An arginine stands out on the binding surface of this HSR domain-containing protein, a charged side chain beside a largely nonpolar stretch of helices. An 88-residue minibinder meets the site with its second, third and fourth helices.

Target sequence: MFTLTKALEKALLQHFIYMKVNITYAINKPFPFFEALRDKSFITERMYKESLEACQNLVPLSKVVHNILTSLEQTFHPSVLLTLFSKVNLREYPSLVAIFRSFRNGNVVSPILVTCAVVLQ

Starting binder: PSPSERRRRRVRRELRRDLRRYRREIDRSGFSDDAAFMLSFFEEDLRRFIDSDSEEFRRLVDIVDRNGSASAVFAAAMRVFLVVFGLA

The predicted pose of the binder on its target:
């Protein structure tokens, strides 16, 4: 169990890193991306305020988002994917739909079931 | 039907039953809307796998039939998924 949970966590992080630029460009407006992450405590109030201030000062949104995703990478917990691919975010950022599918198409389900079967024998 | 087909049908029925139970458990567990949404996609992907005729599914059946319970494997896998996403 422990090694399987760590393997899945690592696989999800590796895929997050692989898709980081695609996620960046899918976030084509600030709201509700920054608010959702702040409200779930994946970014600090300071990071939230600095990100909005950067946008107000005409720093390109893609740079601001990429910096946030880099921070999430360094403190990565897979639960952030619940927020990133929430129903609201998929509606507000339609380009995230294909990215979400790529996480699912990594064949997550069959490796979990098969490996659990092996471990429990 | 052949013995191996009979085993696959049995395991498939067991896993489908477990999946329906899991869906009911999600509904009554009070998960947030975002968690329930993510879990619904995991459930859909799992259903597709169970209904498949993939080599991975056939391998699962062979392992389970020799040594165990499809229900025990399903429960362990669901626990792994919930733990990894911080839901258990």
């Amino acid at each position: 169990m422990f090694t399987l949970t760590k393997a899945l966590e690592k696989a999800l992080l590796q895929h997050f890193i692989y898709m980081k630029v695609n996620i960046t460009y899918a976030i084509n407006k600030p709201f509700p991306f920054f608010e959702a992450l702040r409200d779930k405590s994946f970014i600090t109030e300071r990071m939230y305020k600095e990100s909005l201030e950067a946008c107000q000062n005409l720093v390109p949104l893609s740079k601001v988002v990429h910096n946030i995703l880099t921070s999430l990478e360094q403190t990565f917990h897979p639960s952030v994917l619940l927020t990133l691919f929430s129903k609201v975010n998929l509606r507000e950022y339609p380009s995230l739909v294909a990215i979400f599918r790529s996480f699912r198409n990594g064949n997550v389900v069959s490796p979990i079931l098969v490996t659990c079967a092996v471990v429990l024998q | 039907p052949s013995p191996s087909e009979r085993r696959r049908r049995r395991v498939r029925r067991e896993l489908r039953r477990d999946l329906r139970r899991y869906r009911r458990e999600i509904d009554r567990s009070g998960f947030s809307d975002d968690a329930a949404f993510m879990l619904s996609f995991f459930e859909e992907d799992l259903r597709r796998f169970i209904d498949s005729d993939s080599e991975e599914f056939r391998r699962l059946v062979d392992i389970v039939d020799r040594n165990g319970s499809a229900s025990a494997v399903f429960a362990a896998a669901m626990r792994v998924f919930l733990v990894v996403f911080g839901l258990a």

All structures here, and every rise or fall in binding, are computed predictions that no measurement has confirmed. Substitutions are always in the binder, and each variant is compared with the baseline, the best design so far.

With Arg59→Leu + Ala72→Leu, predicted affinity stays about level, and the starting design remains the baseline. Leucine at 59, in helix 3, rests against target Val114 as arginine did, suggesting that this contact needs no charge. Position 72, in helix 4, still only grazes target Leu120.

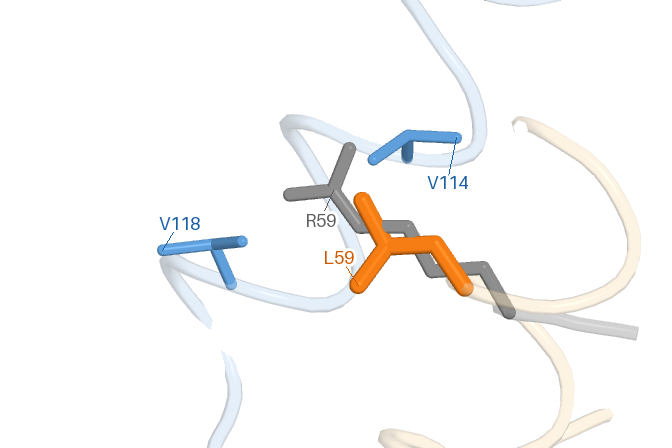
Arg59→Leu beside target Val114 and Val118, with the old side chain gray, the new one orange and target residues blue. Dashes in these pictures mark polar contacts in a single prediction; only those that persist from model to model count as bonds in the text.

With Phe41→Val + Val84→Phe in place, the binder is expected to bind far worse. In helix 2, Val41 keeps contact with target Phe100 and Arg104. In helix 4, Phe84 adds target Leu12 to the valine's partners, Thr5, Leu8, Glu9 and Pro78. However, binder Phe37 loses target Lys87 and binder Phe85 loses target Leu81, so the added bulk may disturb the fit.

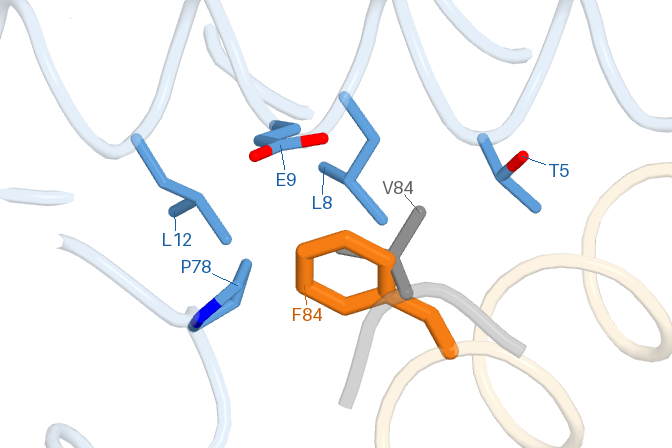
Val84→Phe among target Thr5, Leu8, Glu9, Leu12 and Pro78.

Under Phe81→Leu + Phe85→Leu, modelled affinity rises, and both helix 4 substitutions enter the baseline. Binder Phe81 only brushed target Ile112, whereas its replacement settles against target Leu8 and Val109, and binder Val80 also reaches Leu8. Position 85 gives up close contact with target Leu12, Pro78, Leu81 and Leu82. The smaller side chains may let the helix seat better despite that loss.

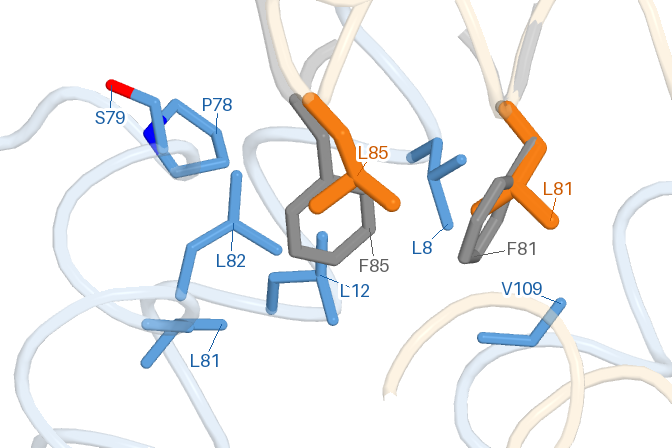
Phe81→Leu + Phe85→Leu with target Leu8, Leu12, Pro78, Leu81, Leu82 and Val109.

Phe41→Leu + Arg79→Trp diminishes predicted affinity. Leu41 keeps target Phe100 and Arg104 but lacks the ring's contact with Arg101 in the current baseline, and binder Leu46 loses target Ser110. Trp79, in helix 4, meets target Met1 as arginine did, so its larger surface finds no new partner.

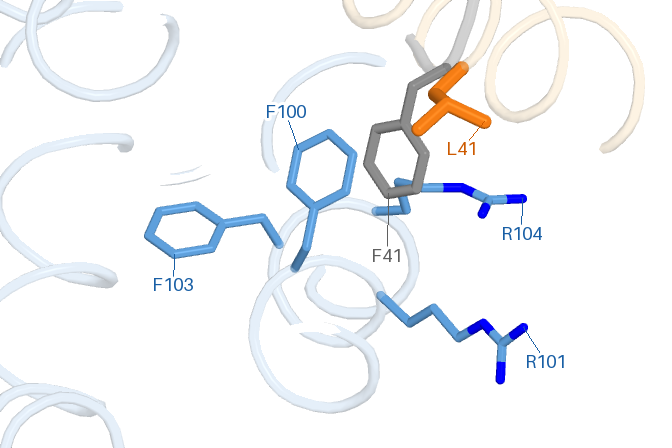
Phe41→Leu beside target Phe100, Arg101, Phe103 and Arg104.

Carrying Val73→Ile + Phe74→Arg in helix 4, the binder is predicted to bind much more weakly. Position 73 retains target Leu113, Cys116 and Ala117, and position 74 still skims Leu113. Although binder Glu44 gains a salt bridge to target Arg104, contacts elsewhere with target Met1, Leu8 and Ser110 lapse. Replacing an aromatic ring with a charge may upset the binder's own packing.

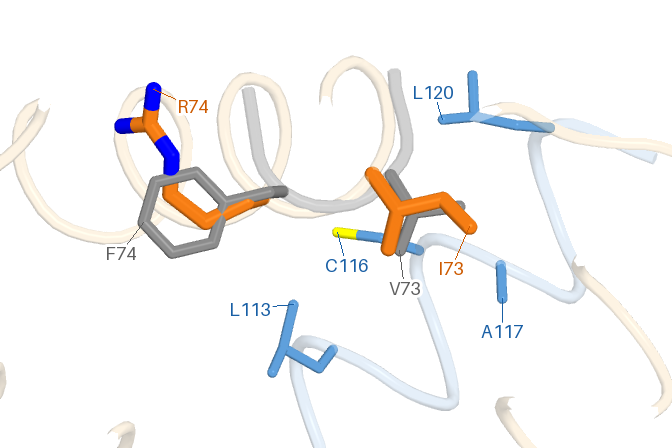
Val73→Ile + Phe74→Arg near target Leu113, Cys116, Ala117 and Leu120.

Under Phe41→Glu + Phe42→Ile, computed affinity falls steeply. The two helix 2 rings covered target Phe100, Arg101, Phe103, Arg104 and Val109, and the variant cannot be placed reliably on the target. Losing so much nonpolar surface at once is a possible cause.

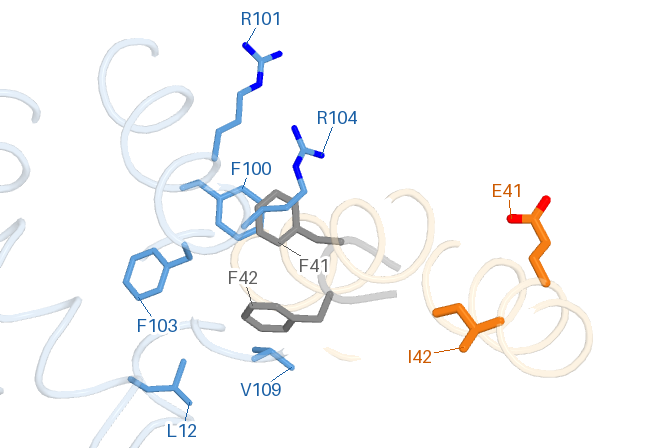
Phe41→Glu + Phe42→Ile laid onto the baseline pose, near target Phe100, Arg101, Phe103, Arg104 and Val109.

Phe42→Trp + Ile63→Gln leaves predicted affinity greatly diminished. Position 42 trades target Phe103 for Val108 while keeping Val109, and position 63, in helix 3, trades target Gln121 for Val118 while keeping Ala117. Binder Leu46 shifts from target Ser110 and Leu113 to Val109. The indole may crowd helix 2, and a polar amide may suit its nonpolar neighbours poorly.

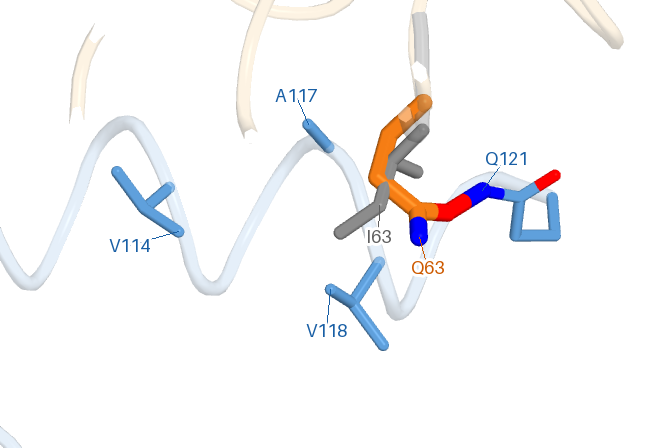
Ile63→Gln beside target Val114, Ala117, Val118 and Gln121.

With Asp34→Glu + Ile63→Leu in place, weaker binding is expected. In helix 2, the longer Glu34 still touches target Ser86 but loses aspartate's hydrogen bond to the backbone of target Lys87. Leu63 exchanges target Gln121 for Val118. Both substitutions preserve chemical character, which points to length or branching as the difficulty.

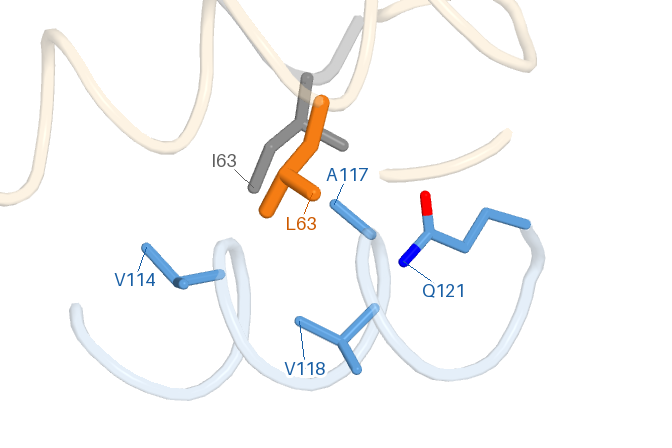
Ile63→Leu beside target Val114, Ala117, Val118 and Gln121.

Under Phe74→Tyr + Ala77→Arg, modelled affinity drops sharply, and no dependable bound arrangement emerges. In helix 4, Ala77 lay directly against target Leu113, which Phe74 only grazed. A long, charged side chain at 77 probably fits badly in this close, nonpolar space, though the tyrosine may contribute.

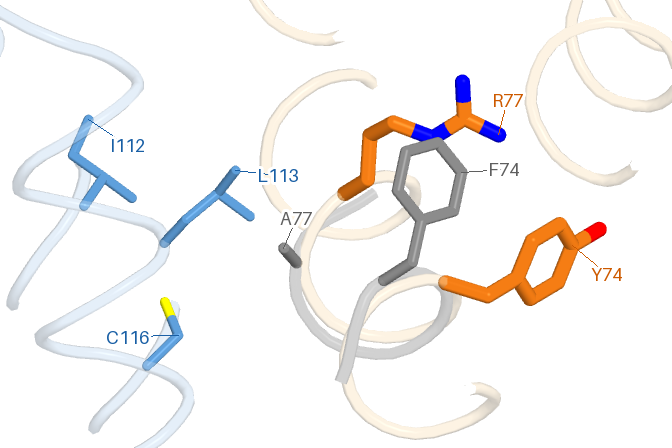
Phe74→Tyr + Ala77→Arg near target Ile112, Leu113 and Cys116.

For Ile63→Phe + Ala77→Leu, predicted affinity is far below the baseline. Both residues reach further, Phe63 adding target Val114 and Val118, and Leu77 adding target Val109 and Ile112. Meanwhile binder Leu46 loses target Ser110 and Leu113, and binder Val80 loses target Ile112. Larger side chains may gain local contacts while propping neighbouring surfaces apart.

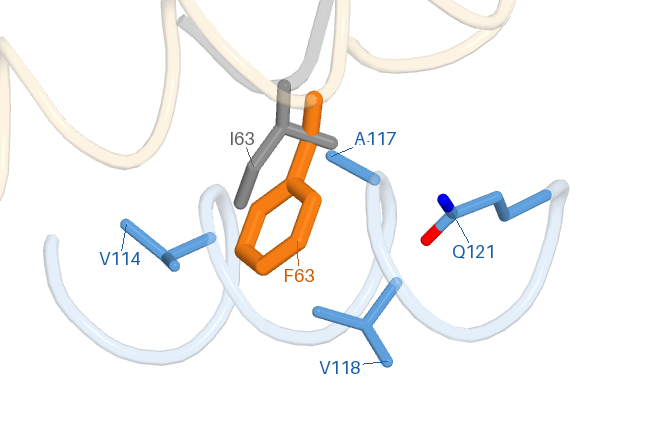
Ile63→Phe beside target Val114, Ala117, Val118 and Gln121.

With Phe41→Ile + Leu46→Ser, the binder is expected to hold the target far less well. Ile41 keeps target Phe100 and Arg104 but loses Arg101. Further along helix 2, Leu46 lay against target Ser110 and Leu113, whereas the small, polar serine merely brushes Val109, probably leaving nonpolar surface poorly covered.

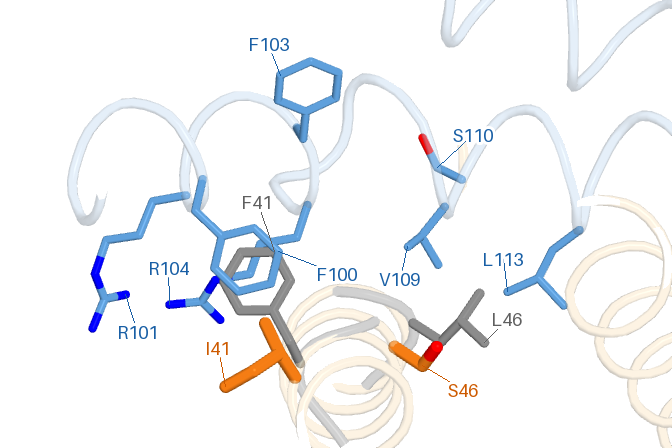
Phe41→Ile + Leu46→Ser with target Phe100, Arg101, Arg104, Val109, Ser110 and Leu113.

Under Asp34→Trp + Phe49→Leu, computed affinity moves far downward. Tryptophan removes the carboxylate of a residue that hydrogen-bonded to the backbone of target Lys87, and leucine replaces a helix 2 ring that covered target Ser110 and Leu113. The variant's placement is too uncertain to show which loss matters.

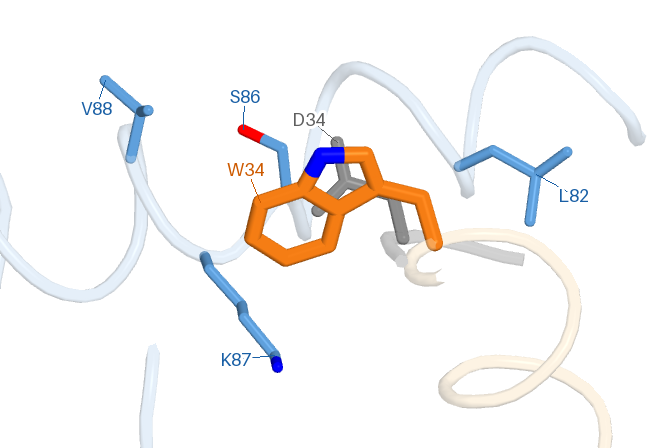
Asp34→Trp laid onto the baseline pose, near target Leu82, Ser86, Lys87 and Val88.

Leu60→Tyr + Phe74→Val greatly reduces predicted affinity. In helix 3, Tyr60 adds target Ala117 to Leu113 and Val114, while position 74 remains marginal to the interface. Contacts elsewhere with target Met1, Ser110 and Gln121 disappear. Each variant replacing binder Phe74 fares much worse, hinting at a role in the binder's fold, although none changes it alone.

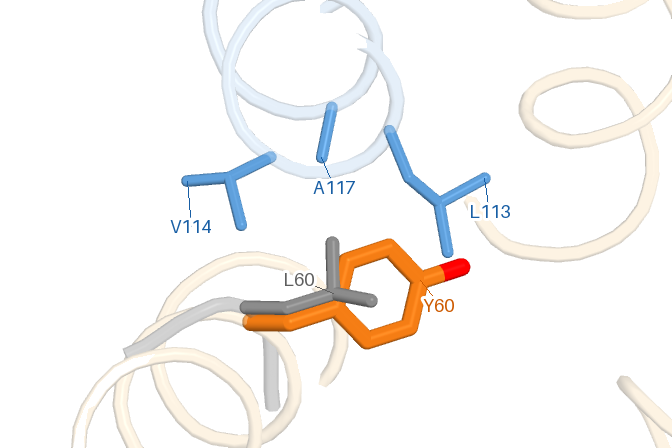
Leu60→Tyr against target Leu113, Val114 and Ala117.

With Arg59→Gln + Leu81→Val in place, the binder is predicted to bind worse. Gln59 preserves the contact with target Val114, but Val81 scarcely reaches target Leu8 and Val109, against which leucine fitted closely. Since position 59 tolerated leucine earlier, the shortening at 81 is the likelier cause.

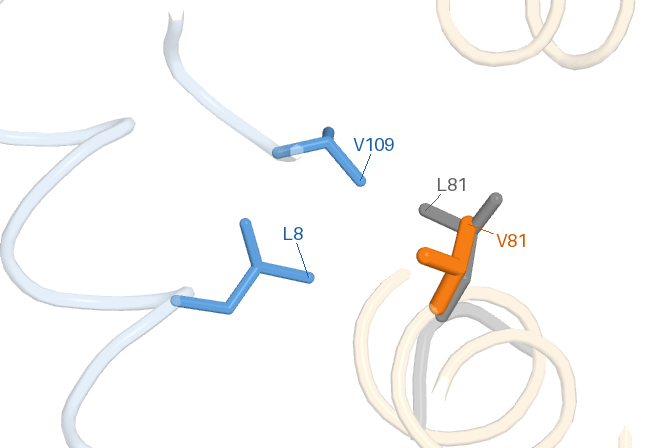
Leu81→Val near target Leu8 and Val109.

Under Phe41→Trp + Phe49→Leu, modelled affinity declines severely. Trp41 keeps the phenylalanine's partners, target Phe100, Arg101 and Arg104, while Leu49 retains target Ser110 but loses Leu113. Other binder residues lose contacts with target Leu8, Ser110 and Val114. Both variants containing Leu49 fare far worse, suggesting that the ring's reach matters there.

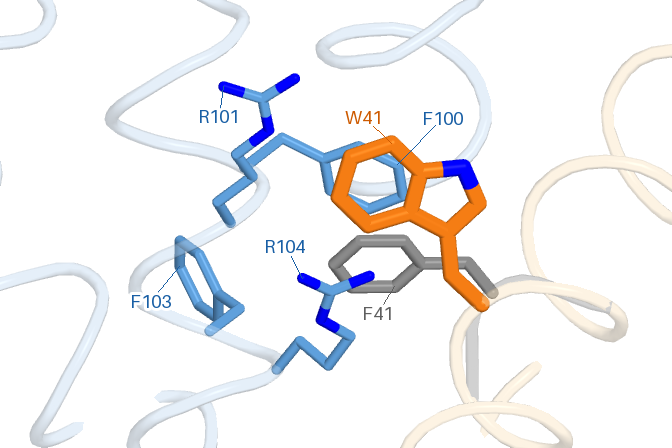
Phe41→Trp beside target Phe100, Arg101, Phe103 and Arg104.

Phe41→Gln + Ala76→Met improves predicted affinity and becomes the baseline. Gln41 stays against target Phe100 and Arg104 and adds hydrogen bonding to the arginine, whose guanidinium group is a natural partner for an amide oxygen. In helix 4, Ala76 hardly reached target Cys116 and Leu120, but flexible, nonpolar methionine engages both, along with Leu4. Binder Asp45 regains its salt bridge to target Arg104, while binder Asp34 lets go of target Ser86 and Lys87. Either substitution, or both, could supply the gain.

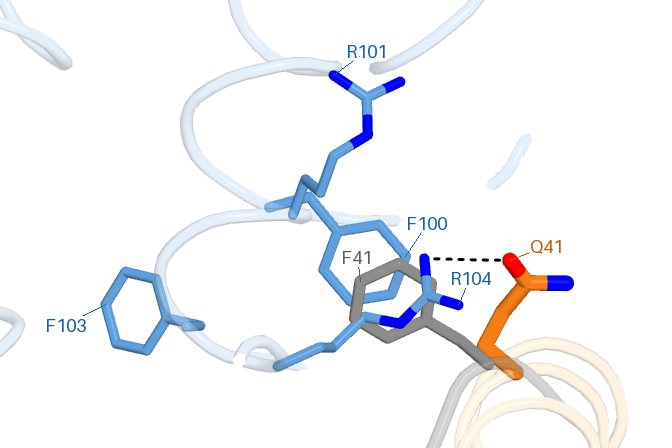
Phe41→Gln beside target Phe100, Arg101, Phe103 and Arg104.

With Glu56→Pro + Ala77→Gly, the binder is expected to bind better, and both substitutions are carried forward. In helix 3, Pro56 lightly touches target Val114, as glutamate did, and also Ser110. Gly77 only skims target Ile112 and Leu113, where alanine sat snugly, but binder Leu81 now reaches Ile112. Removing the methyl group may allow a closer approach, though the contacts do not settle the cause.

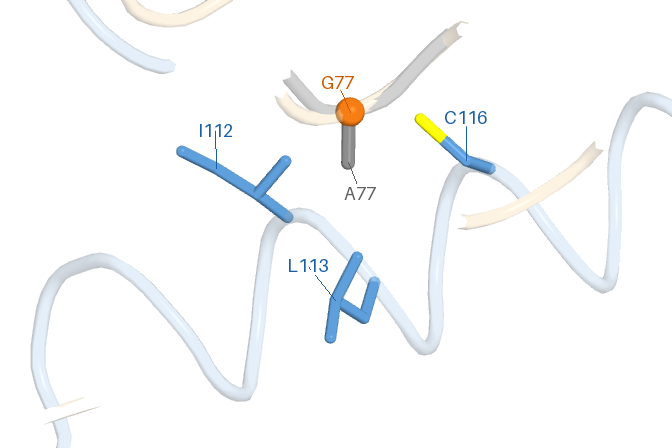
Ala77→Gly facing target Ile112, Leu113 and Cys116.

Under Met38→Phe + Gln41→Glu, computed affinity moves downward. In helix 2, Phe38 meets target Leu81, Leu82 and Phe100, just as methionine did. Glu41 forms a salt bridge with target Arg104 in place of glutamine's packing and hydrogen bond. With binder Asp45 already serving that arginine, another charge may not repay the cost of shedding water, or the rigid ring at 38 may fit less well.

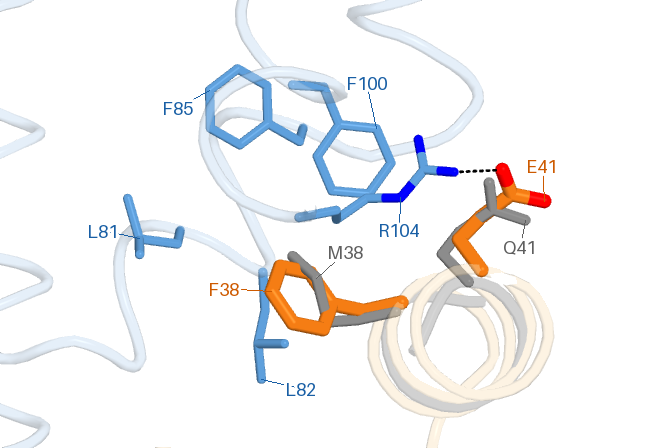
Met38→Phe + Gln41→Glu with target Leu81, Leu82, Phe85, Phe100 and Arg104.

Met38→Phe + Val84→Ala lowers predicted affinity relative to the baseline. Phe38 again keeps methionine's partners, but Ala84 retains only target Leu8, giving up Thr5, Glu9 and Pro78. Binder Gln41 also loses its hydrogen bond to target Arg104. Alanine seems too small for its site, although the ring at 38 may share responsibility.

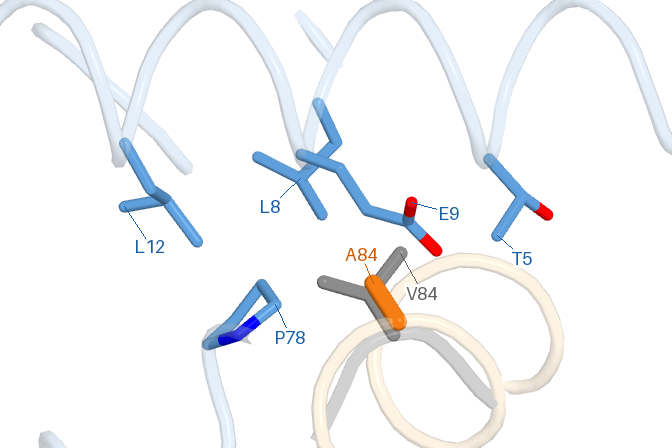
Val84→Ala among target Thr5, Leu8, Glu9, Leu12 and Pro78.

The best design overall carries Phe41→Gln + Glu56→Pro + Ala76→Met + Ala77→Gly + Phe81→Leu + Phe85→Leu. It is predicted to bind far better than the starting design, with a confidently modelled interface.

Final binder: PSPSERRRRRVRRELRRDLRRYRREIDRSGFSDDAAFMLSQFEEDLRRFIDSDSEPFRRLVDIVDRNGSASAVFAMGMRVLLVVLGLA

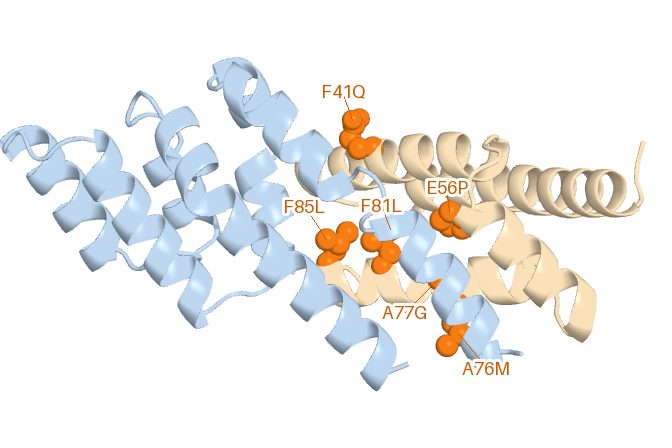
The final complex, with the target pale blue, the binder pale orange and side chains that differ from the start as orange spheres.

The predictions favor a closely fitted nonpolar interface with polar partners for target Arg104, though preferences at single positions are inferred from paired substitutions. On binder helix 2, they favor a neutral amide at 41 and a carboxylate at 45 for that arginine. Around these, Phe37 and Met38 cover target Phe100, Phe42 covers target Val108 and Val109, and Leu46 and Phe49 cover target Leu113. On helix 3, Leu60 and the branched Ile63 continue the contact along target Leu113, Ala117 and Gln121.

On helix 4, the favored pattern is valine at 73, a long, flexible nonpolar side chain at 76, minimal bulk at 77, leucines at 81 and 85, and valines at 80 and 84 against the target's first helix. The predictions argue against enlarging binder positions 42, 60, 63, 77 and 84, trimming Leu46, Phe49, Leu81 or Val84, placing a ring at 38 or a negative charge at 41, and replacing Phe74. They favor added bulk where there appears to be room for it, and disfavor it where it displaces neighbouring contacts.